# Reading a Nanobody Interface: Aromatic Ground Ringed by Acid on a DUF4326 Protein

A binder for this site has to solve two problems at once. The target offers exposed tryptophan, phenylalanine, tyrosine and methionine side chains, which reward close nonpolar contact, but acidic residues are scattered among them. The binder must therefore bury greasy surface while placing its charges with care.

The target is a DUF4326 domain-containing protein from Streptomyces, and the binder is a nanobody, whose three variable loops are called CDR1, CDR2 and CDR3. Every structure and every binding effect described here was computed, not measured.

Target sequence: MSQTRIQRKRTPGWRLADATTNPLGAVIVSRPSRFGNPFTIKDAIEAEWSDPHSACAEMYGEWLRVGTEGGWFNETYRIGKQAFDRRRVLADLHLLRGKDLACTCPLDKPCHADVLLKLANQPEGVA

Starting nanobody sequence: DVQLVESGGGLVQPGGSLRLSCAASESNVRLPVMAWYRQGPGEQRELVAVIIIKKYENYADSVKGRFTISRDNAKNMVYLLMSNLRPEDTAVYYCNRINSEPWGQGTQVTVSS

Co-folded model of the target and the binder:
Amino acid sequence: MSQTRIQRKRTPGWRLADATTNPLGAVIVSRPSRFGNPFTIKDAIEAEWSDPHSACAEMYGEWLRVGTEGGWFNETYRIGKQAFDRRRVLADLHLLRGKDLACTCPLDKPCHADVLLKLANQPEGVA
Amino acid sequence: DVQLVESGGGLVQPGGSLRLSCAASESNVRLPVMAWYRQGPGEQRELVAVIIIKKYENYADSVKGRFTISRDNAKNMVYLLMSNLRPEDTAVYYCNRINSEPWGQGTQVTVSS
Repeated sequence: MSQTRIQRKRTPGWRLADATTNPLGAVIVSRPSRFGNPFTIKDAIEAEWSDPHSACAEMYGEWLRVGTEGGWFNETYRIGKQAFDRRRVLADLHLLRGKDLACTCPLDKPCHADVLLKLANQPEGVA
Repeated sequence: DVQLVESGGGLVQPGGSLRLSCAASESNVRLPVMAWYRQGPGEQRELVAVIIIKKYENYADSVKGRFTISRDNAKNMVYLLMSNLRPEDTAVYYCNRINSEPWGQGTQVTVSS
């Protein structure tokens, strides 16, 4: 059974349990999940990026990979009252292992869920 | 594919100001992390300021409160506004993207009385 992205819909009657056939289940990773992307599509559109989905997914991945090393990123970013904490995401990646990941992004667009799928399902025990 | 060209350097007295510019040869439609670095005589290149989108900015402690990074996407430009310059700010200044090579020519800033 391979884990995949699924699209979370906001239509009435949509349910996460109906959207997955994965026996390990699925997890919503869009905001307000702790796994949400603090680098928002809205900010990228306001900054006039022509490919805001790709940019936001790339920044999420670089944030998790690089963190505060060299002064590039902060450990925490805030949207409203919610904090998105890199350390908490990394510590909790094990909760996503083997599961489908749901986000509101269209499946034909890059998404931070792609980053999480890769990170959560890395082989263990590599020296 | 994208070349970055730094400009706006010069000779300035201590306490003075300069605005450096970073021009891309083509529009960058992705949302890169852009940065300014500097390299003083006999020193290693160091990160000075970072801009993420137009919302998040980070600065080296030595320049915080004096330098401001910004960008203008309509002009495809990144800027570094340097205020209250000190002799230790003397360096060649470079703009770049995270994990990107090669470096440009840079622009020389000299702070001297």

Residues are numbered sequentially along each chain. On the target, W49, M59, W72 and F73 supplied much of the nonpolar surface, with F39 and Y77 at one side; D43, E46, E48, E58 and E62 supplied the negative charge. In the starting model, binder residues V33, A35, Y37 and V50 gathered around target W72, while binder K55 paired with target D43. In each round below, mutations were made to the best design so far, the baseline.

## CDR2 across the aromatic and helical surface

Round 1 combined two mutations, L to G at position 31 in CDR1 and I to S at position 52 in CDR2. The pair was computed to be unfavorable, so the baseline stayed as it was. Binder L31 had only grazed target W49, but I52 had rested against target M59 and F73. Neither replacement could be placed reliably in the model. Serine is smaller and more polar than isoleucine, which probably suited that nonpolar ground poorly, though the round cannot separate the two changes.

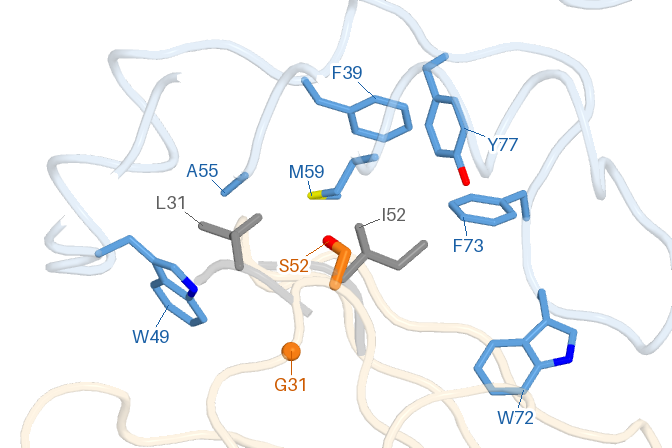
L31G and I52S laid onto the earlier design's pose, with the old side chains in gray, the new ones in orange and target residues F39, W49, A55, M59, W72, F73 and Y77 in blue. Only one of the repeated predictions is pictured each time, with dashes for its possible hydrogen bonds; the discussion ignores those that don't recur across predictions.

Round 2 also paired two mutations: R to K at position 30 in CDR1 and I to F at position 53 in CDR2. Together they were computed to be highly favorable, and both entered the baseline. I53 had touched target A47 and M59; F53 reached D43, A44, W49, A55, C56 and M59. K30 replaced its predecessor's marginal contacts with packing against W49 and a side-chain hydrogen bond to the backbone of E48. The larger aromatic ring likely covered more nonpolar surface, but the gain belongs to the pair.

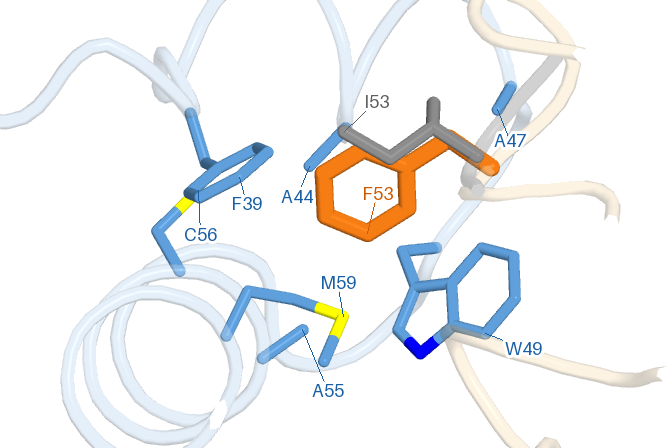
I53F beside target residues F39, A44, A47, W49, A55, C56 and M59.

In round 3, the single mutation was V to W at position 50 in CDR2, and it was computed to be highly unfavorable. The baseline kept V50, which sat against target W72. The model found no dependable position for W50. Tryptophan is much larger than valine, so a shortage of room is a reasonable inference.

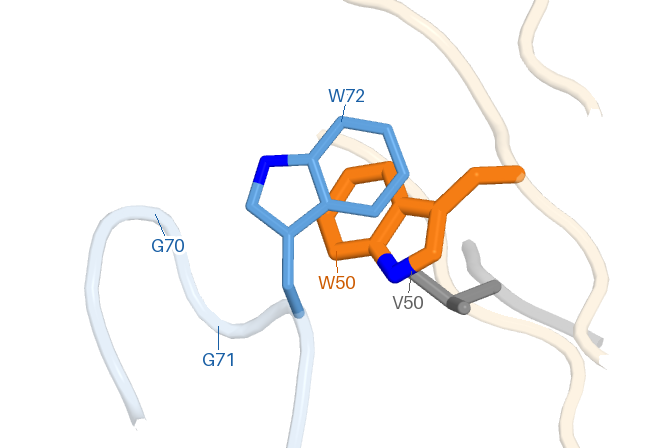
V50W beside target residues G70, G71 and W72.

Round 4 returned to position 52 with I to N alone. This was computed to be unfavorable, and I52 was retained. In the current baseline I52 packed on target F39, M59 and F73, whereas N52 only grazed M59. The whole pose shifted: binder P32 lost W49 and A55, and V33 exchanged W72 for F73. F53 gained contact with F39 and a hydrogen bond from its own backbone to W49. Asparagine's polarity probably fits this nonpolar surface badly, and the new contacts did not make up for it.

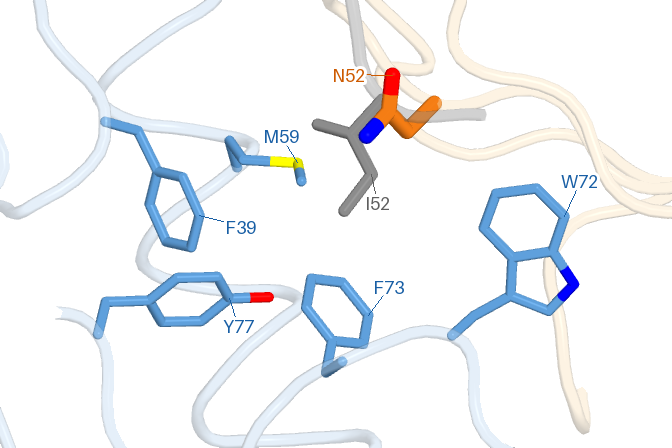
I52N beside target residues F39, M59, W72, F73 and Y77.

Round 5 brought K to S at position 30 and K to P at position 55, a combination computed to be highly unfavorable. Neither was kept. K30 had bonded to the backbone of target E48 and packed on W49; K55, at the edge of CDR2, had packed on D43 and formed a salt bridge with it. Neither new residue settled into a trustworthy position. Two positive charges vanished from an acidic neighborhood, a plausible cause, but their separate shares are unknown.

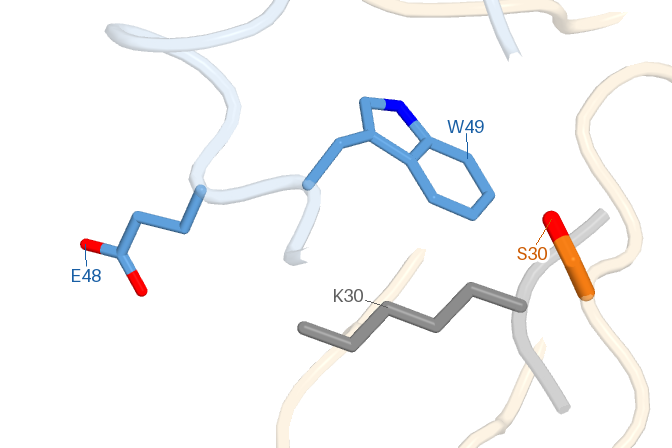
K30S beside target residues E48 and W49.

## CDR1 near W49 and M59, and the neighboring loops

Round 6 made one mutation in CDR1, P to V at position 32. It was computed to be favorable, and V32 joined the baseline. P32 had touched target W49, A55, E58 and M59; V32 kept all but E58. Around it, V29 gained S54, F53 gained A47, and K30 formed a salt bridge with E58. In exchange, K30 and R71 left W49, and N73 lost its hydrogen bond to the backbone of A47. Valine remained small and nonpolar, in keeping with its surroundings, though the contacts alone do not show why it surpassed proline.

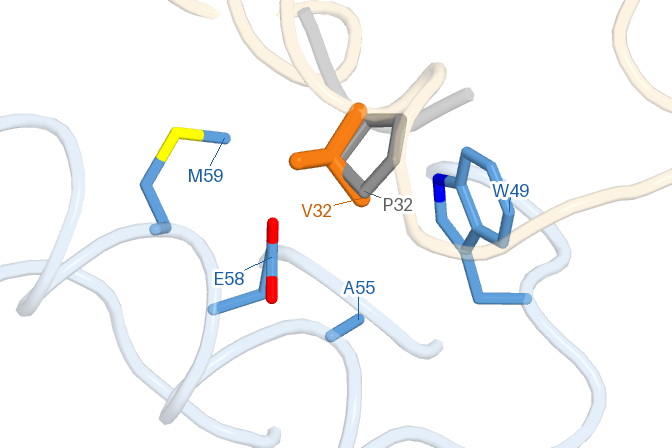
P32V beside target residues W49, A55, E58 and M59.

Round 7 moved to CDR3, with N to G at position 99. The mutation was computed to be favorable, making G99 part of the baseline. N99 had only skimmed target R65 and V66, and G99 held no lasting contact at all. Elsewhere, I52 lost its packing on M59. Nothing in these contacts accounts for the improvement.

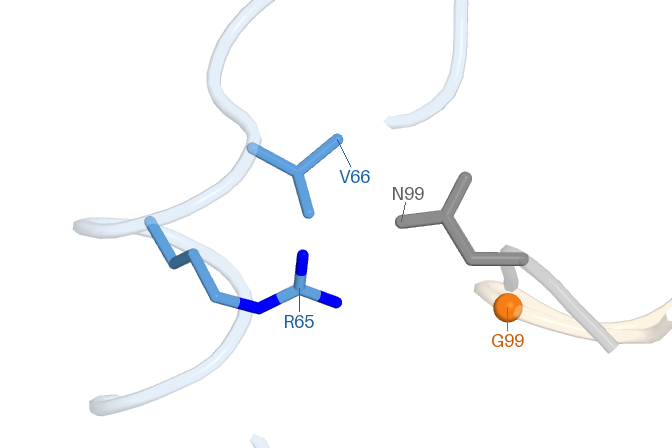
N99G beside target residues R65 and V66.

Round 8 tested V to H at position 32. It was computed to be highly unfavorable, leaving V32 in place. H32 still packed on target W49 and M59 but traded A55 for E58. I52 and F53 both gained M59, and N73 regained its bond to the backbone of A47; meanwhile the salt bridge between binder K30 and target E58 disappeared, as did the contact of I52 with Y77. Histidine is larger and more polar than valine, which may explain the poor fit.

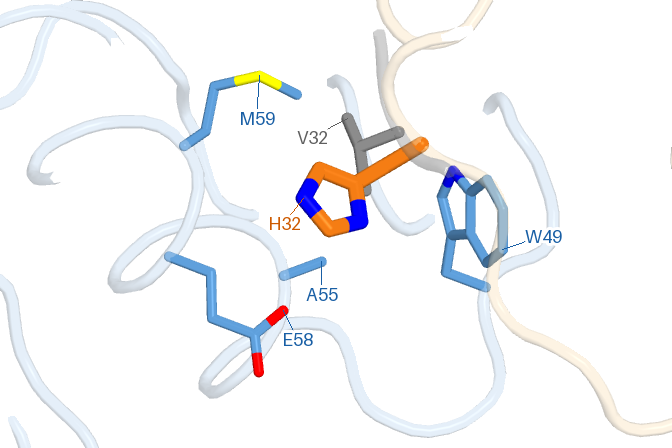
V32H beside target residues W49, A55, E58 and M59.

Round 9 substituted A to F at position 35, at the end of CDR1. The change was computed to be highly unfavorable, and A35 remained. This small residue had packed on target W72, but the model could not settle F35 anywhere with confidence. As with V50W, the added bulk was probably too much for the space beside W72.

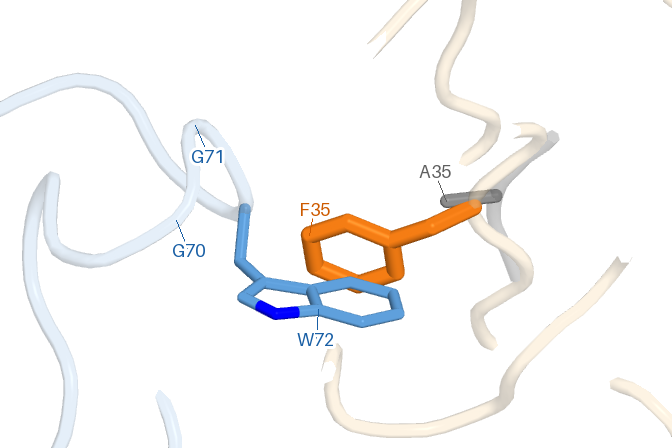
A35F laid onto the earlier design's pose, beside target residues G70, G71 and W72.

## Y56 and the CDR1 residues that frame the site

Round 10 joined V to Q at position 50 with Y to I at position 56, both in CDR2. The double change was computed to be highly unfavorable and was not adopted. Q50 still packed on target W72, but I56 lost the contacts Y56 had made with F39 and Y77. In CDR1, V29 left S54 and A55, and K30 lost its salt bridge with E58, while K30, V32 and V33 picked up W49, E58 and E62 respectively. Losing an aromatic ring beside F39 and Y77 may have hurt, but Q50 could have contributed too.

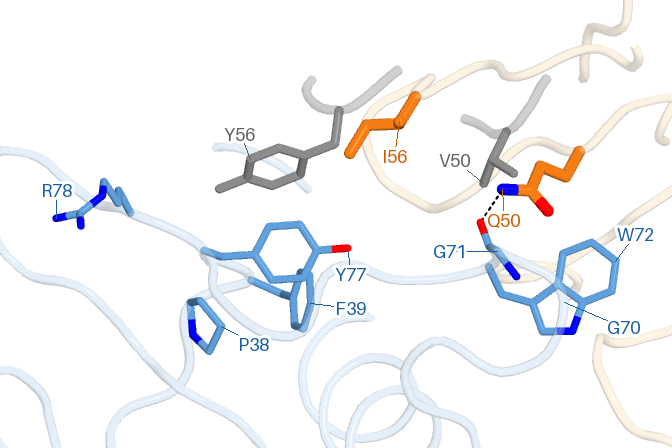
V50Q and Y56I beside target residues P38, F39, G70, G71, W72, Y77 and R78.

Round 11 paired V to A at position 29 in CDR1 with Y to K at position 56. These were computed to be highly unfavorable together, so the baseline did not change. V29 had packed on target S54, A55 and E58; A29 kept no steady contact. K56 gave up F39 and Y77 for side-chain hydrogen bonds to the backbone of G71 and W72. The pose moved, and V33 lost M59 and W72 while gaining E62. Less nonpolar surface at both positions offers a likely explanation, without showing which mattered more.

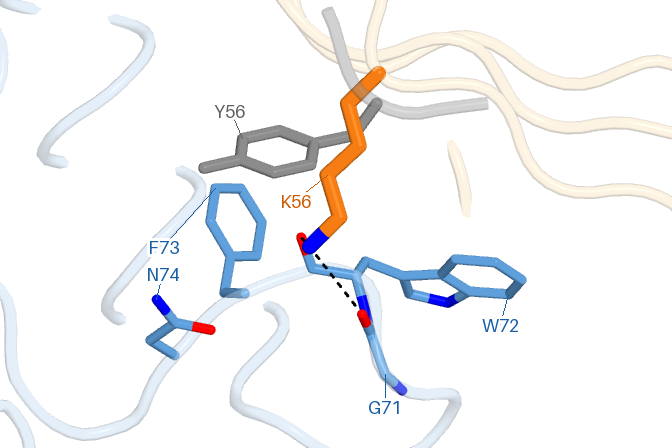
Y56K, with the old binder laid onto the new pose, beside target residues G71, W72, F73 and N74.

Round 12 put V to T at position 32 together with N to E at position 96 in CDR3. The result was computed to be highly unfavorable, and neither mutation was carried forward. T32 kept target W49 and M59 but lost A55. E96, like N96, merely skimmed W72. V29 also let go of S54 and A55, and the K30 salt bridge with E58 was absent. New hydrogen bonds from N58 and N73 to the target's backbone did not offset this. Threonine's added polarity may have counted against it, but E96 also introduced a negative charge.

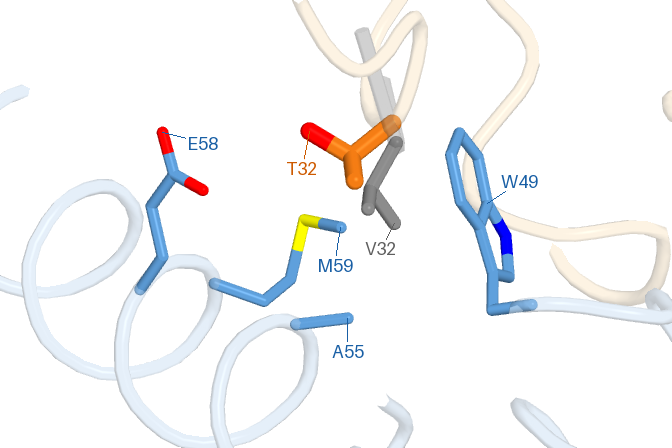
V32T beside target residues W49, A55, E58 and M59.

Round 13 carried a single mutation, N to M at position 28 in CDR1, computed to be highly unfavorable. N28 stayed. Both the old and new residues made only marginal contact with target W49. The larger differences lay nearby: V29 lost S54 and A55, and K30 lost its salt bridge with E58, although I52, N58 and R71 gained contacts. Those changes do not clearly explain so large a penalty.

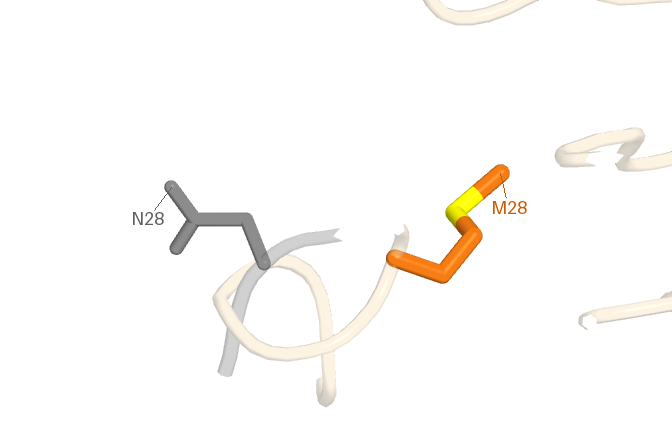
N28M, with no target residue close enough to be drawn.

## The CDR3 tip and the outer edge of CDR2

Round 14 changed CDR3 twice, R to Y at position 97 and G to D at position 99. The pair was computed to be favorable, and both mutations entered the baseline. Y97, like R97, made only slight contact with target W72. D99 formed a salt bridge with target R65, though it also sat close to the like charge of E62. The salt bridge between K30 and E58 was lost. Opposite charges at D99 and R65 provide a likely benefit, but Y97 cannot be excluded as a contributor.

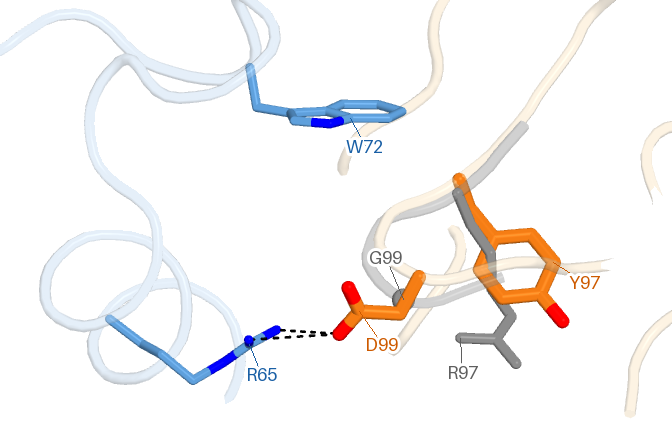
R97Y and G99D beside target residues R65 and W72.

Round 15 made the smallest kind of change, Y to F at position 56, removing one hydroxyl group. It was computed to be essentially neutral, and Y56 stayed in the baseline. F56 kept the same packing on target F39 and Y77. The aromatic ring, rather than the hydroxyl, therefore appears to do most of the work here.

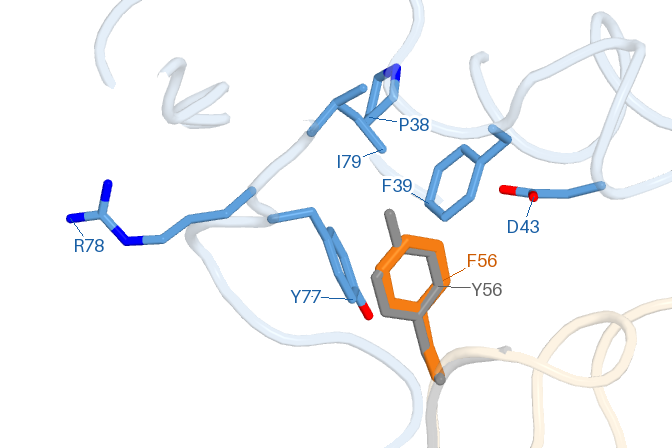
Y56F beside target residues P38, F39, D43, Y77, R78 and I79.

Round 16 coupled I to M at position 52 with I to T at position 98 in CDR3. The combination was computed to be highly unfavorable, and both isoleucines were retained. M52 kept target F73 but exchanged F39 and Y77 for M59. I98 had packed on V66, W72 and F73, whereas T98 made only glancing contacts. Y37 also lost its hydrogen bond to the backbone of G70, and N58 lost its bond to N74. Threonine's smaller nonpolar surface may be part of the cause, but M52 changed at the same time.

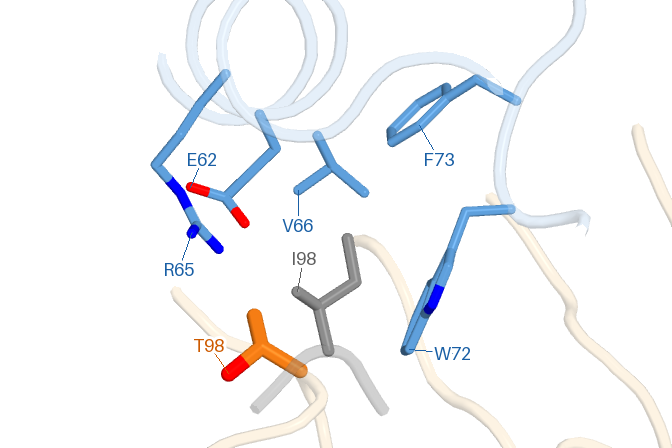
I98T beside target residues E62, R65, V66, W72 and F73.

Round 17 placed V to Y at position 32 alongside N to D at position 96. This, too, was computed to be highly unfavorable, and the baseline held. Y32 packed on target W49, E58 and M59 but no longer on A55; D96 still only skimmed W72. F53 gained M59, while V29 lost S54 and N73 lost its hydrogen bond to the backbone of E48. Tyrosine's size may have been a poor match, though D96 added a charge of its own.

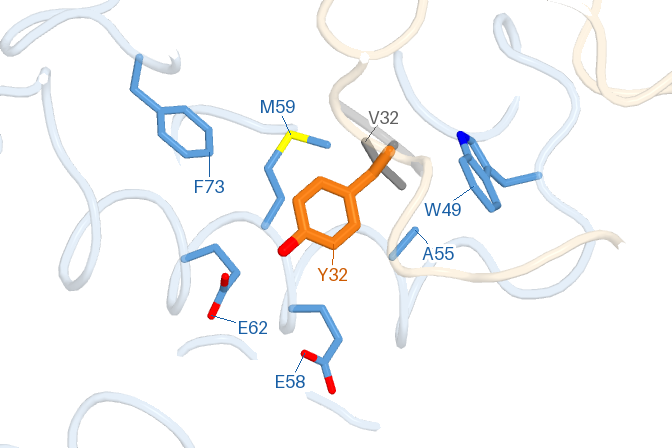
V32Y beside target residues W49, A55, E58, M59, E62 and F73.

Round 18 isolated V to E at position 32. It was computed to be unfavorable, so V32 remained. E32 retained contact with target W49, A55 and M59; F53 gained M59 and V29 lost S54. With contact so well preserved, the likelier problem is a negative charge placed on nonpolar ground near the target's own acids.

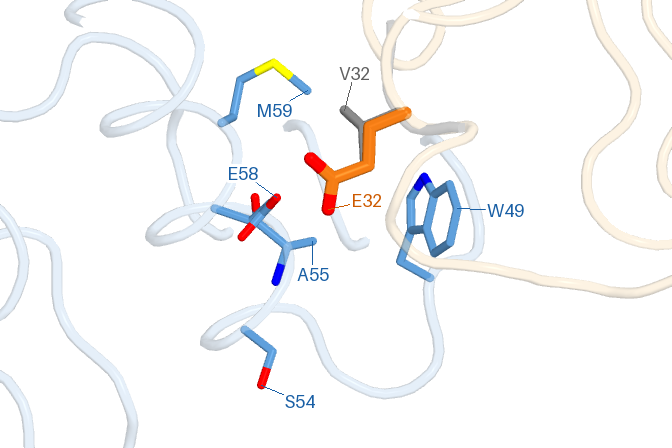
V32E beside target residues W49, S54, A55, E58 and M59.

Round 19 combined K to Y at position 55 with Y to N at position 97. Their joint effect was computed to be highly unfavorable, and neither was accepted. K55 had packed on target D43 and formed a salt bridge with it, while Y55 only grazed E46. N97 kept the slight contact with W72. K30 regained its salt bridge with E58 and Y56 bonded to D43, but Y37 lost the backbone of G70 and I52 lost Y77. Losing the positive charge opposite D43 is a plausible cause, with N97's share unresolved.

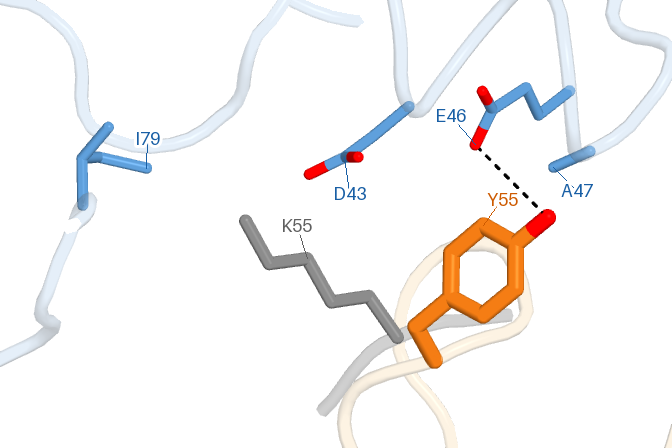
K55Y beside target residues D43, E46, A47 and I79.

## What this target wants from a binder

The best design was the one reached in round 14. It differed from the start by R30K, P32V, I53F, R97Y and N99D, the last by way of glycine, and was computed to be far more favorable than the starting nanobody.

Final nanobody sequence: DVQLVESGGGLVQPGGSLRLSCAASESNVKLVVMAWYRQGPGEQRELVAVIIFKKYENYADSVKGRFTISRDNAKNMVYLLMSNLRPEDTAVYYCNYIDSEPWGQGTQVTVSS

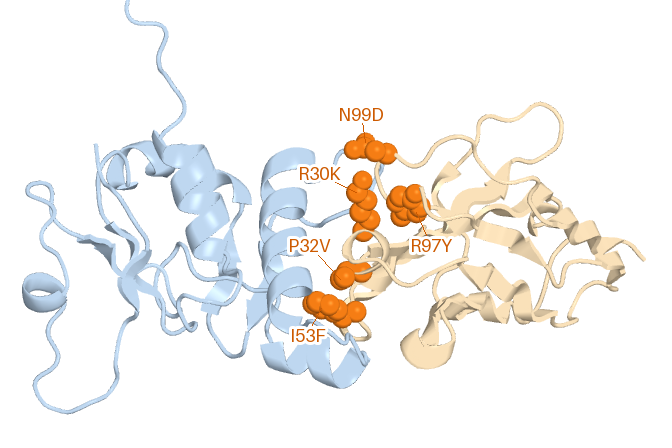
The whole final complex, with the target in pale blue, the binder in pale orange and the side chains that differ from the start as orange spheres.

The predictions favor a nonpolar core matched in size to its surroundings. Beside target W72, small residues at binder positions 35 and 50 fared best: phenylalanine at 35 and tryptophan at 50 each carried a large predicted penalty on their own. Position 52 favored isoleucine, facing F39, F73 and Y77; asparagine alone was unfavorable, and serine and methionine fell short in pairs. Phenylalanine at 53 looks well suited to the surface around A47, W49 and A55, although it arrived with K30.

Position 32, near W49, A55 and M59, favored valine. Proline was weaker in the predictions, histidine and glutamate failed alone, and threonine and tyrosine failed alongside CDR3 changes. Position 56 favored an aromatic ring against F39 and Y77, with or without the hydroxyl. Isoleucine at 98 makes similar sense beside V66, W72 and F73, but its only replacement was tested with another mutation.

Charge deserves equal care. Lysine at 55 fits opposite D43, and both its replacements came in unfavorable pairs. Aspartate at 99 can pair with R65, though E62 is close by. The case for lysine at 30 is less certain, since its contacts came and went and it was never tested alone. The predictions also advise against methionine at 28, for reasons the contacts leave open. Overall, they favor avoiding excess bulk beside W72, polar or acidic side chains at position 32, and the loss of positive charge near D43.